The starting design was an antibody Fv, a VH paired with a VL, set against a PqqD family protein from Paenibacillaceae. Both chains are numbered sequentially from their first residue, as is the target.

Target sequence: MWKCANHTEAVEMDGEWIVLDAEKYLITKLNEVGGWIYARIQAGDGLDRLAQAMIDEYGISEEQARNDILVFAAQLIDCGLIENVA
Starting design: VH: QVQLQESGPGLVKPSETLSLTCAVSGYNESEGLFWGWIRQPPGKGLEWIGSIAYYEMIMYNPSLKSRVTISVDTSKNQFSLKLSSVTAADTAVYYCAGFSLSEEPSDNWGQGTLVTVSS VL: QSVLTQPPSVSAAPGQKVTISCSGSSSNFGSSTVSWYQQLPGTAPKLLIYDNNKRPSGIPDRFSGSKSGTSATLGITGLQTGDEADYYCGTGSRGLTAVFGGGTKLEIK

This is the structural model for those sequences.
Amino acid sequence: MWKCANHTEAVEMDGEWIVLDAEKYLITKLNEVGGWIYARIQAGDGLDRLAQAMIDEYGISEEQARNDILVFAAQLIDCGLIENVA
Amino acid sequence: QVQLQESGPGLVKPSETLSLTCAVSGYNESEGLFWGWIRQPPGKGLEWIGSIAYYEMIMYNPSLKSRVTISVDTSKNQFSLKLSSVTAADTAVYYCAGFSLSEEPSDNWGQGTLVTVSS
Amino acid sequence: QSVLTQPPSVSAAPGQKVTISCSGSSSNFGSSTVSWYQQLPGTAPKLLIYDNNKRPSGIPDRFSGSKSGTSATLGITGLQTGDEADYYCGTGSRGLTAVFGGGTKLEIK
């Protein structure tokens, strides 16, 4: 489903997540939840595994988890931080 | 129909912090919008300052990053800009804007507010 | 100084056509798409073109865009006096335009 873009590196510091885009020279900050999602995408989780993990971690419905993940993934793709993989 | 309105002081002294708020109405949270700050010095071009999205994902213009704070208050449908340590070079019209990721993207801009940095 | 280069001005007569160029580098135009914005005097910018060549709803087809390599072009045909404005290219996406050109003033003479 998704992979992190080749020119990005993520660092967690003091509860903040910072994603550096060396190709576009962009700096992106994420809160705790955004960073958690990003880290699972980096580890190779697809939509189904990520949604289940959000249900387990945050106690939200499957429908809400899937919708929020898809919206955020679209935003991450738009910013060039992750890519769709065939 | 999303509507945006900037507010904040129009005059800021050098070395102080410029602070602006953008009030948003007509927003549907499921649309996946980006909210941004863009400025334009008088007679010059547009400069992106930074943007905010889901999970407080915030992106900054690297040339300004050390001085910029962007935040959101979802309970008030507002997002804010703080730019610290201002100089005369920060004098500009400041716009807030919303950008949709839908298949028919649209942009919605505030009217802009002039902020002058002067003693 | 802008990282995207546009001519400072162009002019043409009503009914004619004009093109406005936008040049970048592989680092700022590589995998990014181009957007174009119109700024009428005293107003906020308005999106004209996104994803290189697509028009938002309400933008007439006399506005067109293209991108090839590190160069992009805005085309305007059937020029009207109301087209007199500043035009900006920007690189990025639908939700994020991170780099703007210096702007081109279009005069209708």
């Amino acid at each position: 489903m998704w992979k992190c873009a080749n020119h990005t590196e993520a660092v967690e510091m003091d509860g903040e997540w910072i994603v550096l885009d060396a190709e576009k020279y962009l700096i992106t900050k994420l809160n705790e939840v955004g960073g958690w999602i990003y880290a699972r995408i980096q580890a190779g989780d697809g939509l189904d595994r990520l949604a289940q993990a959000m249900i387990d971690e945050y106690g939200i419905s499957e429908e809400q988890a899937r919708n929020d993940i898809l919206v955020f993934a679209a935003q991450l793709i738009d910013c060039g931080l992750i890519e769709n993989v065939a | 129909q999303v509507q945006l309105q900037e507010s904040g002081p129009g005059l800021v002294k050098p070395s102080e912090t410029l602070s602006l708020t953008c009030a948003v109405s007509g927003y549907n949270e499921s649309e996946g919008l980006f909210w941004g700050w863009i400025r334009q010095p008088p007679g010059k071009g547009l400069e992106w300052i930074g943007s905010i999205a889901y999970y407080e994902m915030i992106m900054y213009n690297p040339s300004l990053k050390s001085r910029v704070t962007i935040s959101v208050d979802t309970s008030k449908n507002q997002f804010s800009l703080k730019l610290s340590s201002v100089t005369a070079a920060d004098t500009a019209v400041y716009y807030c804007a919303g950008f949709s990721l839908s298949e028919e993207p649209s942009d919605n801009w505030g009217q802009g507010t002039l902020v002058t940095v002067s003693s | 100084q802008s990282v995207l280069t546009q001519p400072p001005s162009v002019s043409a007569a009503p009914g004619q056509k004009v093109t406005i160029s936008c040049s970048g580098s592989s680092s700022n135009f590589g995998s990014s798409t181009v957007s174009w914005y119109q700024q009428l005097p005293g107003t906020a910018p308005k999106l004209l073109i996104y994803d290189n060549n697509k028009r938002p709803s309400g933008i007439p087809d006399r506005f067109s865009g293209s991108k090839s390599g590190t160069s992009a072009t805005l085309g305007i045909t059937g020029l009207q006096t109301g087209d007199e404005a500043d035009y900006y290219c920007g690189t990025g996406s639908r939700g994020l335009t991170a780099v703007f050109g210096g702007g081109t003033k279009l005069e209708i003479k």

Every structure and every verdict described here came out of a computer model, and none of it was measured at the bench. In the starting pose, CDR-H2 of the VH did most of the work. It ran alongside the target strand that holds Ile27 and Lys29, and the backbones of VH Ile58 and VH Tyr60 were hydrogen-bonded to the backbones of those two residues. VH Tyr55 lay against target Val33, Gly34, Ile37 and Phe72, while VH Met57 reached Thr28, Leu30, Phe72, Gln75 and Leu76. VH Tyr54 covered Val71, Phe72 and Gln75. CDR-H1 and CDR-H3 added VH Phe34 and VH Leu101 on the helix carrying Gln75 and Asp78. The VL touched the far end of that helix, where Ser93, Arg94 and Gly95 all hydrogen-bonded to target Asp78.

The first variant put alanine in place of VL Ser32, in CDR-L1. The edit is predicted to be strongly deleterious, so the starting design remained the working design. The serine had only a loose contact with target Lys24, and with alanine the model no longer settled on a reliable placement of the binder. Alanine removes a hydroxyl and little else, and so slight a contact does not explain so large a drop.

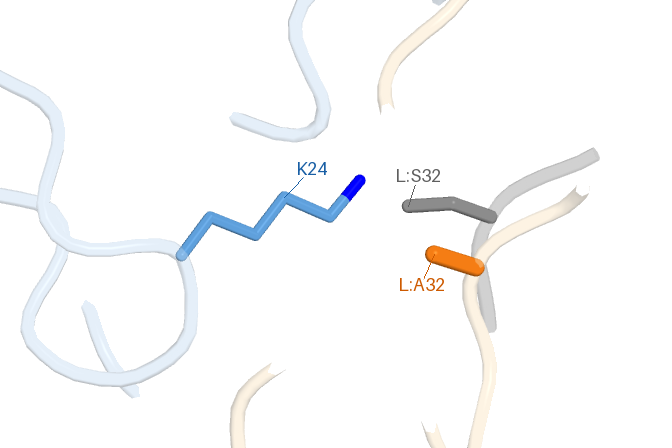
Close-up of alanine in place of VL Ser32, with the old side chain in gray, the new one in orange and target Lys24 in blue. Here and below, any dashes link polar atoms that lie close in one sampled model; the text counts only contacts that most of the models share.

Next came arginine in place of VH Met59, in CDR-H2. Computed binding went up sharply, and the arginine was carried into the working design. The methionine had rested on target Thr28 and Cys79. The arginine kept both contacts, added Leu26, and formed side-chain hydrogen bonds to Thr28 and to the backbone of Cys79. A likely reason is that a long polar side chain can hydrogen-bond here where methionine cannot.

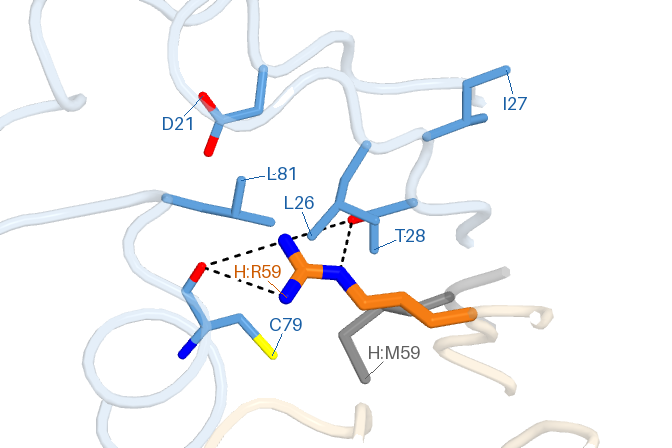
Close-up of arginine in place of VH Met59, with target Asp21, Leu26, Ile27, Thr28, Cys79 and Leu81.

Another variant had serine in place of VL Gly95, in CDR-L3. It is predicted to be neutral, and the working design was kept. Glycine and serine alike sat only loosely near target Asp78 and Cys79. The added hydroxyl made no new hydrogen bond in the model, which fits the flat result.

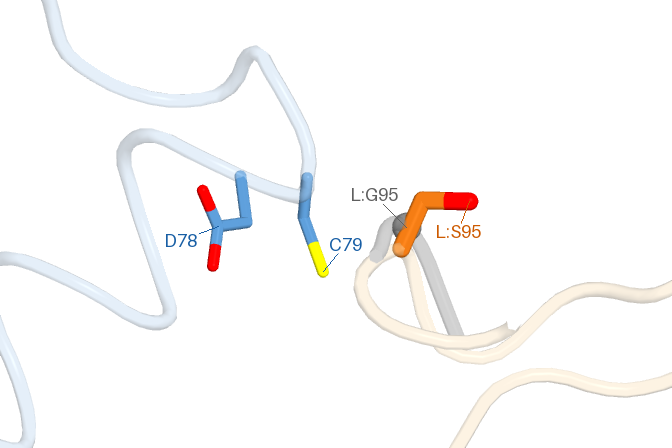
Close-up of serine in place of VL Gly95, with target Asp78 and Cys79.

Three VH edits were then made together: tryptophan in place of Phe34, phenylalanine in place of Tyr54 and isoleucine in place of Tyr55. This variant is expected to be a much weaker binder, and none of the three was kept. In the working design, VH Tyr54 hydrogen-bonded to target Asp68 and VH Tyr55 covered Val33, Gly34, Ile37 and Phe72; the new model had no dependable pose. Phenylalanine cannot replace the tyrosine's hydroxyl, and isoleucine is not aromatic, but the trio does not show which edit did the harm.

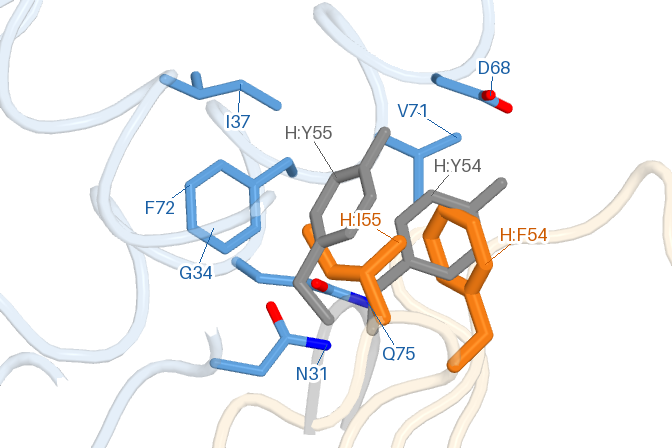
Close-up of isoleucine in place of VH Tyr55 and phenylalanine in place of VH Tyr54, with target Asn31, Gly34, Ile37, Asp68, Val71, Phe72 and Gln75.

VH Tyr55 was also changed alone, with arginine in its place. The variant is predicted to bind far worse, and the tyrosine stayed. It had lain on a largely apolar patch, target Val33, Gly34, Ile37 and Phe72, with its backbone paired to that of Asn31. With arginine the predicted placement became unreliable. A charged side chain probably suits that patch poorly.

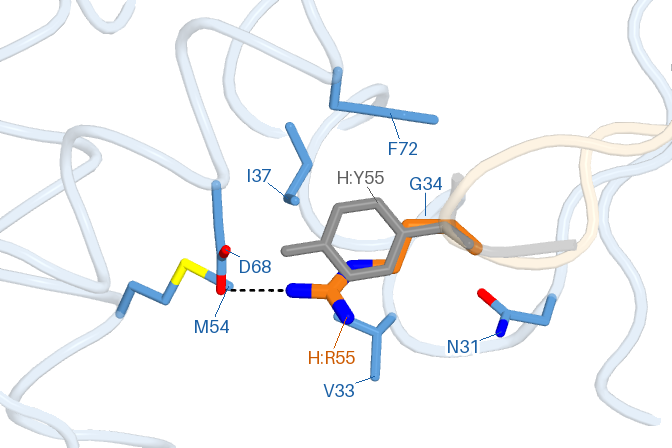
Close-up of arginine in place of VH Tyr55, with target Asn31, Val33, Gly34, Ile37, Met54, Asp68 and Phe72.

Two positions earlier in CDR-H2, phenylalanine was put in place of VH Ala53. The edit is predicted to be highly deleterious and was dropped. The alanine had been only lightly in contact with target Gln75, and the larger residue left the model without a trustworthy pose. Bulk is the plainest suspect, since phenylalanine is far bigger than alanine.

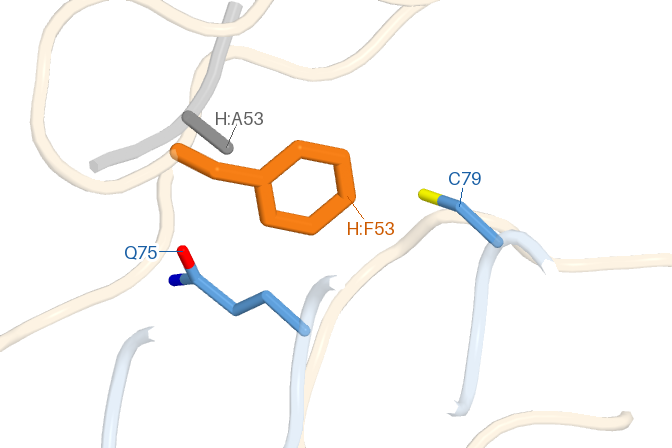
Close-up of phenylalanine in place of VH Ala53, with target Gln75 and Cys79.

Another set of three VH edits combined proline in place of Gly32, phenylalanine in place of Leu33 and phenylalanine in place of Ile58. Computed binding went down steeply, and the working design did not change. Here the pose held. Proline 32 rested on target Val71, the backbone of phenylalanine 33 hydrogen-bonded to Gln75, and phenylalanine 58 lay on Lys29 while keeping its backbone pairing there. Against those gains, VH Arg59 lost its contact with Leu26 and its hydrogen bond to the backbone of Cys79, and VL Leu96 came away from Cys79. Those losses may have contributed, but the blame cannot be divided among the three edits.

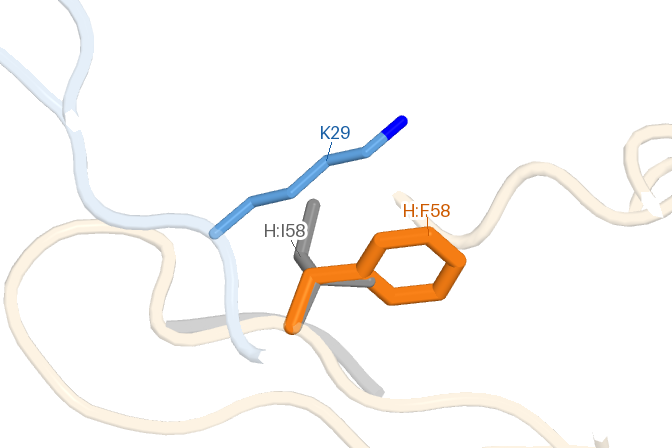
Close-up of phenylalanine in place of VH Ile58, with target Lys29.

Glutamate in place of VH Met57 followed. This variant is expected to be a far weaker binder, and the methionine was retained. It had been in contact with target Thr28, Leu30, Phe72, Gln75 and Cys79, and no convincing pose survived its replacement. A negative charge is likely a poor match for surroundings that include Leu30 and Phe72.

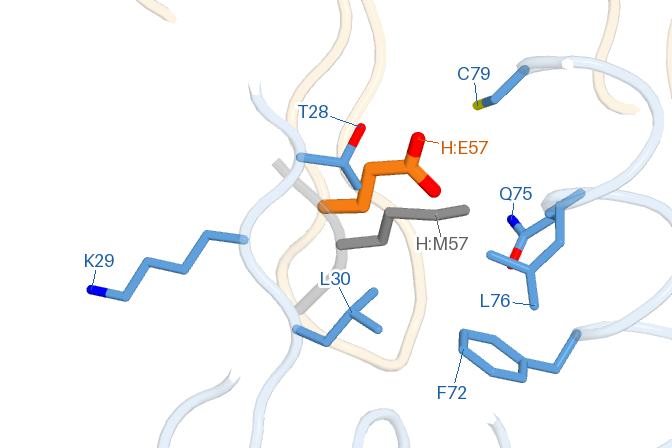
Close-up of glutamate in place of VH Met57, with target Thr28, Lys29, Leu30, Phe72, Gln75, Leu76 and Cys79.

At the neighboring position, threonine was put in place of VH Ile58. The edit is predicted to be beneficial, and threonine 58 joined the working design. Both residues showed the same contact, a backbone-to-backbone hydrogen bond with target Lys29, so the listed contacts do not account for the gain.

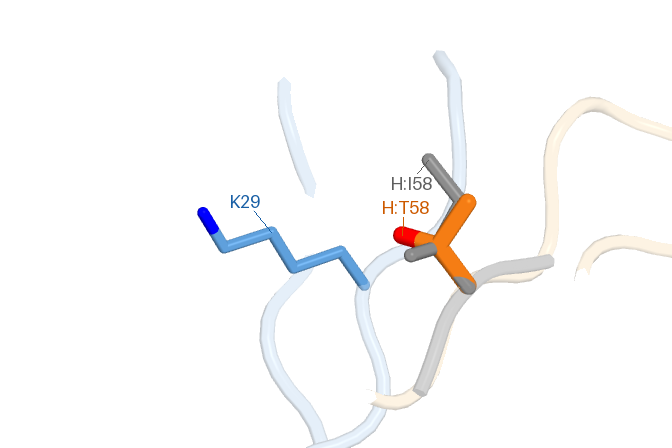
Close-up of threonine in place of VH Ile58, with target Lys29.

Glutamine in place of VH Arg59 tested the arginine gained earlier. The two are predicted to bind about equally well, and the arginine stayed. Glutamine kept the hydrogen bond to target Thr28 but gave up the contact with Cys79. Since glutamine is uncharged, a polar group able to reach Thr28 seems to matter more here than a positive charge.

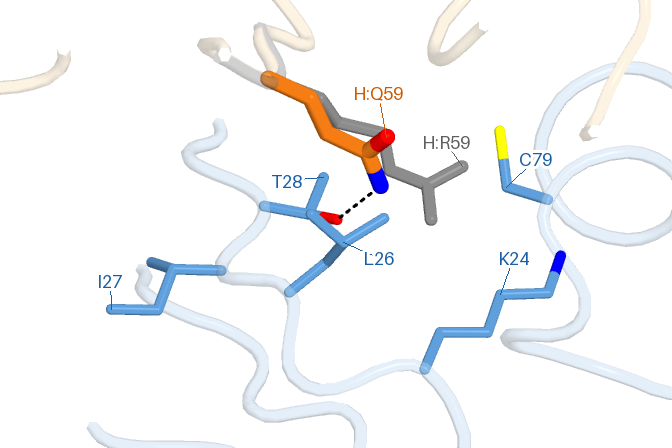
Close-up of glutamine in place of VH Arg59, with target Lys24, Leu26, Ile27, Thr28 and Cys79.

In CDR-H1, tyrosine was tried in place of VH Ser30. Computed binding was essentially unchanged, and the serine remained. It had only brushed target Asn67 and Val71, and the tyrosine found no lasting contact at all. Little binding seems to have depended on this side chain.

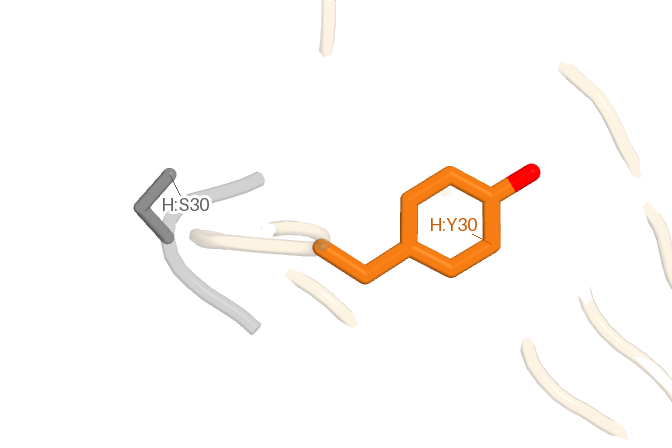
Close-up of tyrosine in place of VH Ser30, with the old binder laid onto the new pose and no target residue close enough to be drawn.

Aspartate was then put in place of VH Thr58. The variant is predicted to bind much worse, so threonine was kept. The threonine's backbone had been paired with that of target Lys29, and with aspartate the model lost its firm placement. An acid near a lysine might have been expected to help; the contacts do not show why it failed.

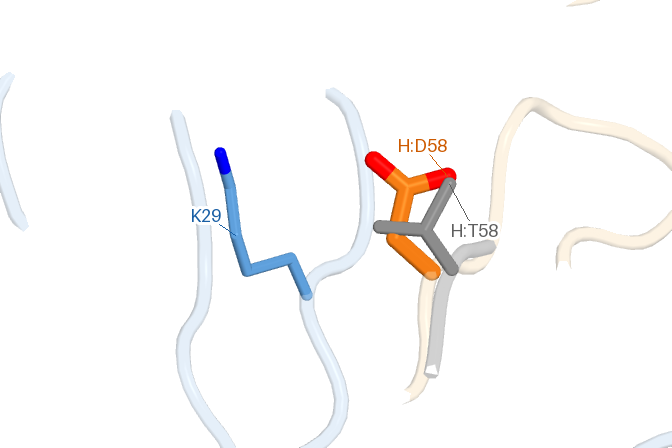
Close-up of aspartate in place of VH Thr58, with target Lys29.

The next variant spanned both chains: asparagine in place of VH Tyr54, arginine in place of VH Phe99 and tyrosine in place of VL Gly95. It is expected to be a stronger binder, and all three edits entered the working design. Asparagine 54 gave up target Val71 and Phe72 but hydrogen-bonded to Gln75 through its side chain as well as its backbone. Tyrosine 95 lay against Asp78, which glycine had hardly met. Position 99 had no steady target contact before or after. The new contacts at 54 and 95 may both have helped, though nothing here separates the three edits.

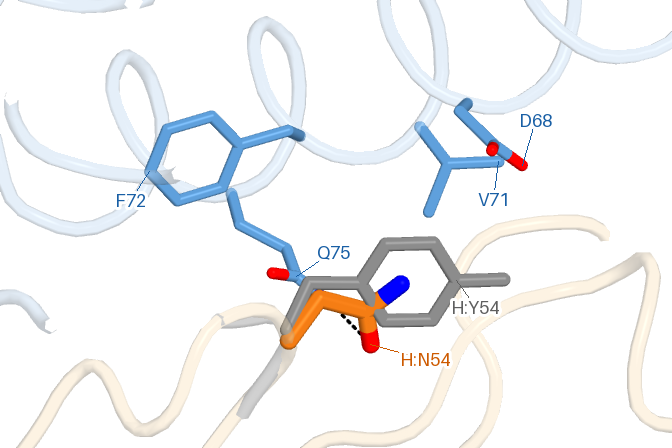
Close-up of asparagine in place of VH Tyr54, with target Asp68, Val71, Phe72 and Gln75.

Proline in place of VL Ser27, in CDR-L1, is predicted to be neutral, and the serine was kept. Serine had grazed target Glu23 and Lys24, whereas proline settled more firmly on Glu23. That modest extra contact at the edge brought no predicted gain.

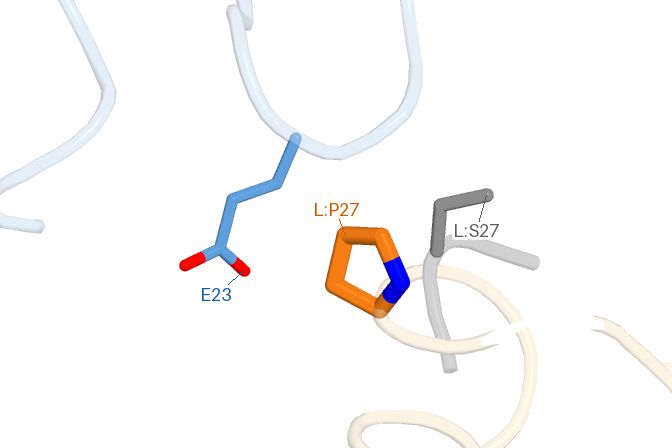
Close-up of proline in place of VL Ser27, with target Glu23.

A further combination placed methionine for VH Tyr55, tryptophan for VH Thr58 and glutamate for VL Ser27. Together they are predicted to be severely deleterious, and all were discarded. The tyrosine's cover over Val33, Gly34, Ile37 and Phe72 and the backbone pairing of threonine 58 with Lys29 were no longer reliably modelled. Methionine is apolar but not aromatic, and tryptophan is much larger than threonine; either change could be at fault.

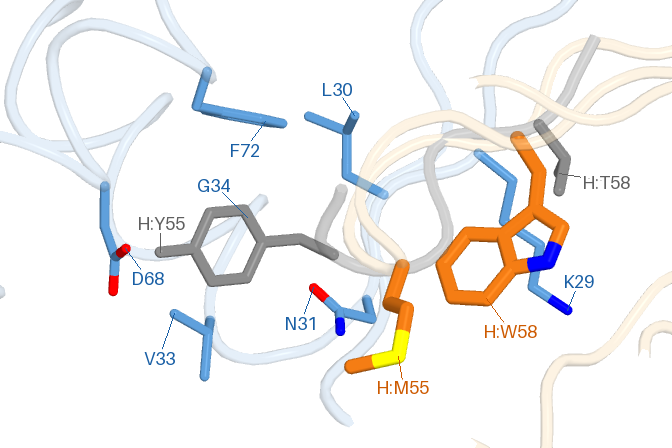
Close-up of methionine in place of VH Tyr55 and tryptophan in place of VH Thr58, with target Lys29, Leu30, Asn31, Val33, Gly34, Asp68 and Phe72.

Asparagine in place of VH Tyr55 was examined by itself. Computed binding fell heavily, and the tyrosine stayed. This time the pose persisted: asparagine kept a backbone hydrogen bond to target Asn31 and gained one to Gln75, but lost the contacts with Val33, Gly34, Ile37 and Phe72. The backbone hydrogen bonds of VH Ser30, Leu33 and Asn54 went too. A small polar side chain probably cannot replace the tyrosine's broad aromatic cover.

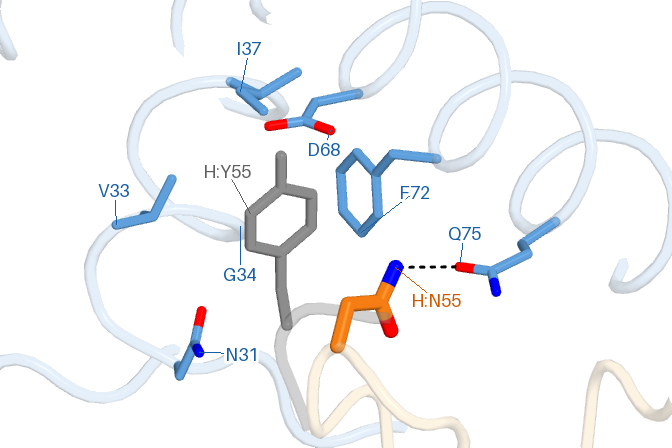
Close-up of asparagine in place of VH Tyr55, with target Asn31, Val33, Gly34, Ile37, Asp68, Phe72 and Gln75.

The best design overall was therefore the one carrying asparagine 54, threonine 58, arginine 59 and arginine 99 in the VH and tyrosine 95 in the VL. It is predicted to bind far better than the starting design.

Final design: VH: QVQLQESGPGLVKPSETLSLTCAVSGYNESEGLFWGWIRQPPGKGLEWIGSIANYEMTRYNPSLKSRVTISVDTSKNQFSLKLSSVTAADTAVYYCAGRSLSEEPSDNWGQGTLVTVSS VL: QSVLTQPPSVSAAPGQKVTISCSGSSSNFGSSTVSWYQQLPGTAPKLLIYDNNKRPSGIPDRFSGSKSGTSATLGITGLQTGDEADYYCGTGSRYLTAVFGGGTKLEIK

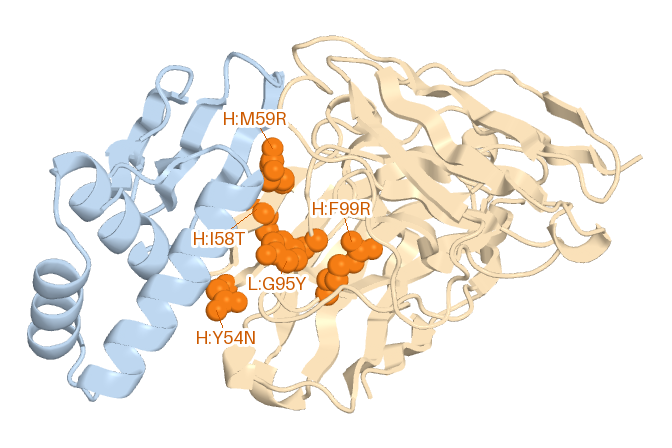
The whole final complex, with the target in pale blue, the binder in pale orange and the side chains that differ from the start as orange spheres.

What the predictions favor for this target is a CDR-H2 that runs along the strand at Ile27 to Asn31 and covers the neighboring helix. VH 55 should stay tyrosine over Val33, Gly34, Ile37 and Phe72: arginine and asparagine each failed there alone, and isoleucine and methionine appeared only in failing combinations. VH 57 favors an apolar side chain such as methionine, and glutamate should be avoided. At VH 58, threonine was better than isoleucine and aspartate was harmful; phenylalanine and tryptophan are doubtful, having been tried only in losing groups. VH 59 wants a long polar side chain that reaches Thr28, either arginine or glutamine. VH 53 should stay small. Asparagine at VH 54 and tyrosine at VL 95 look promising beside Gln75 and Asp78, but their gain was shared with arginine 99. VL Ser32 is best left alone, for reasons the contacts do not reveal, while VH 30 and VL 27 offered little when changed singly.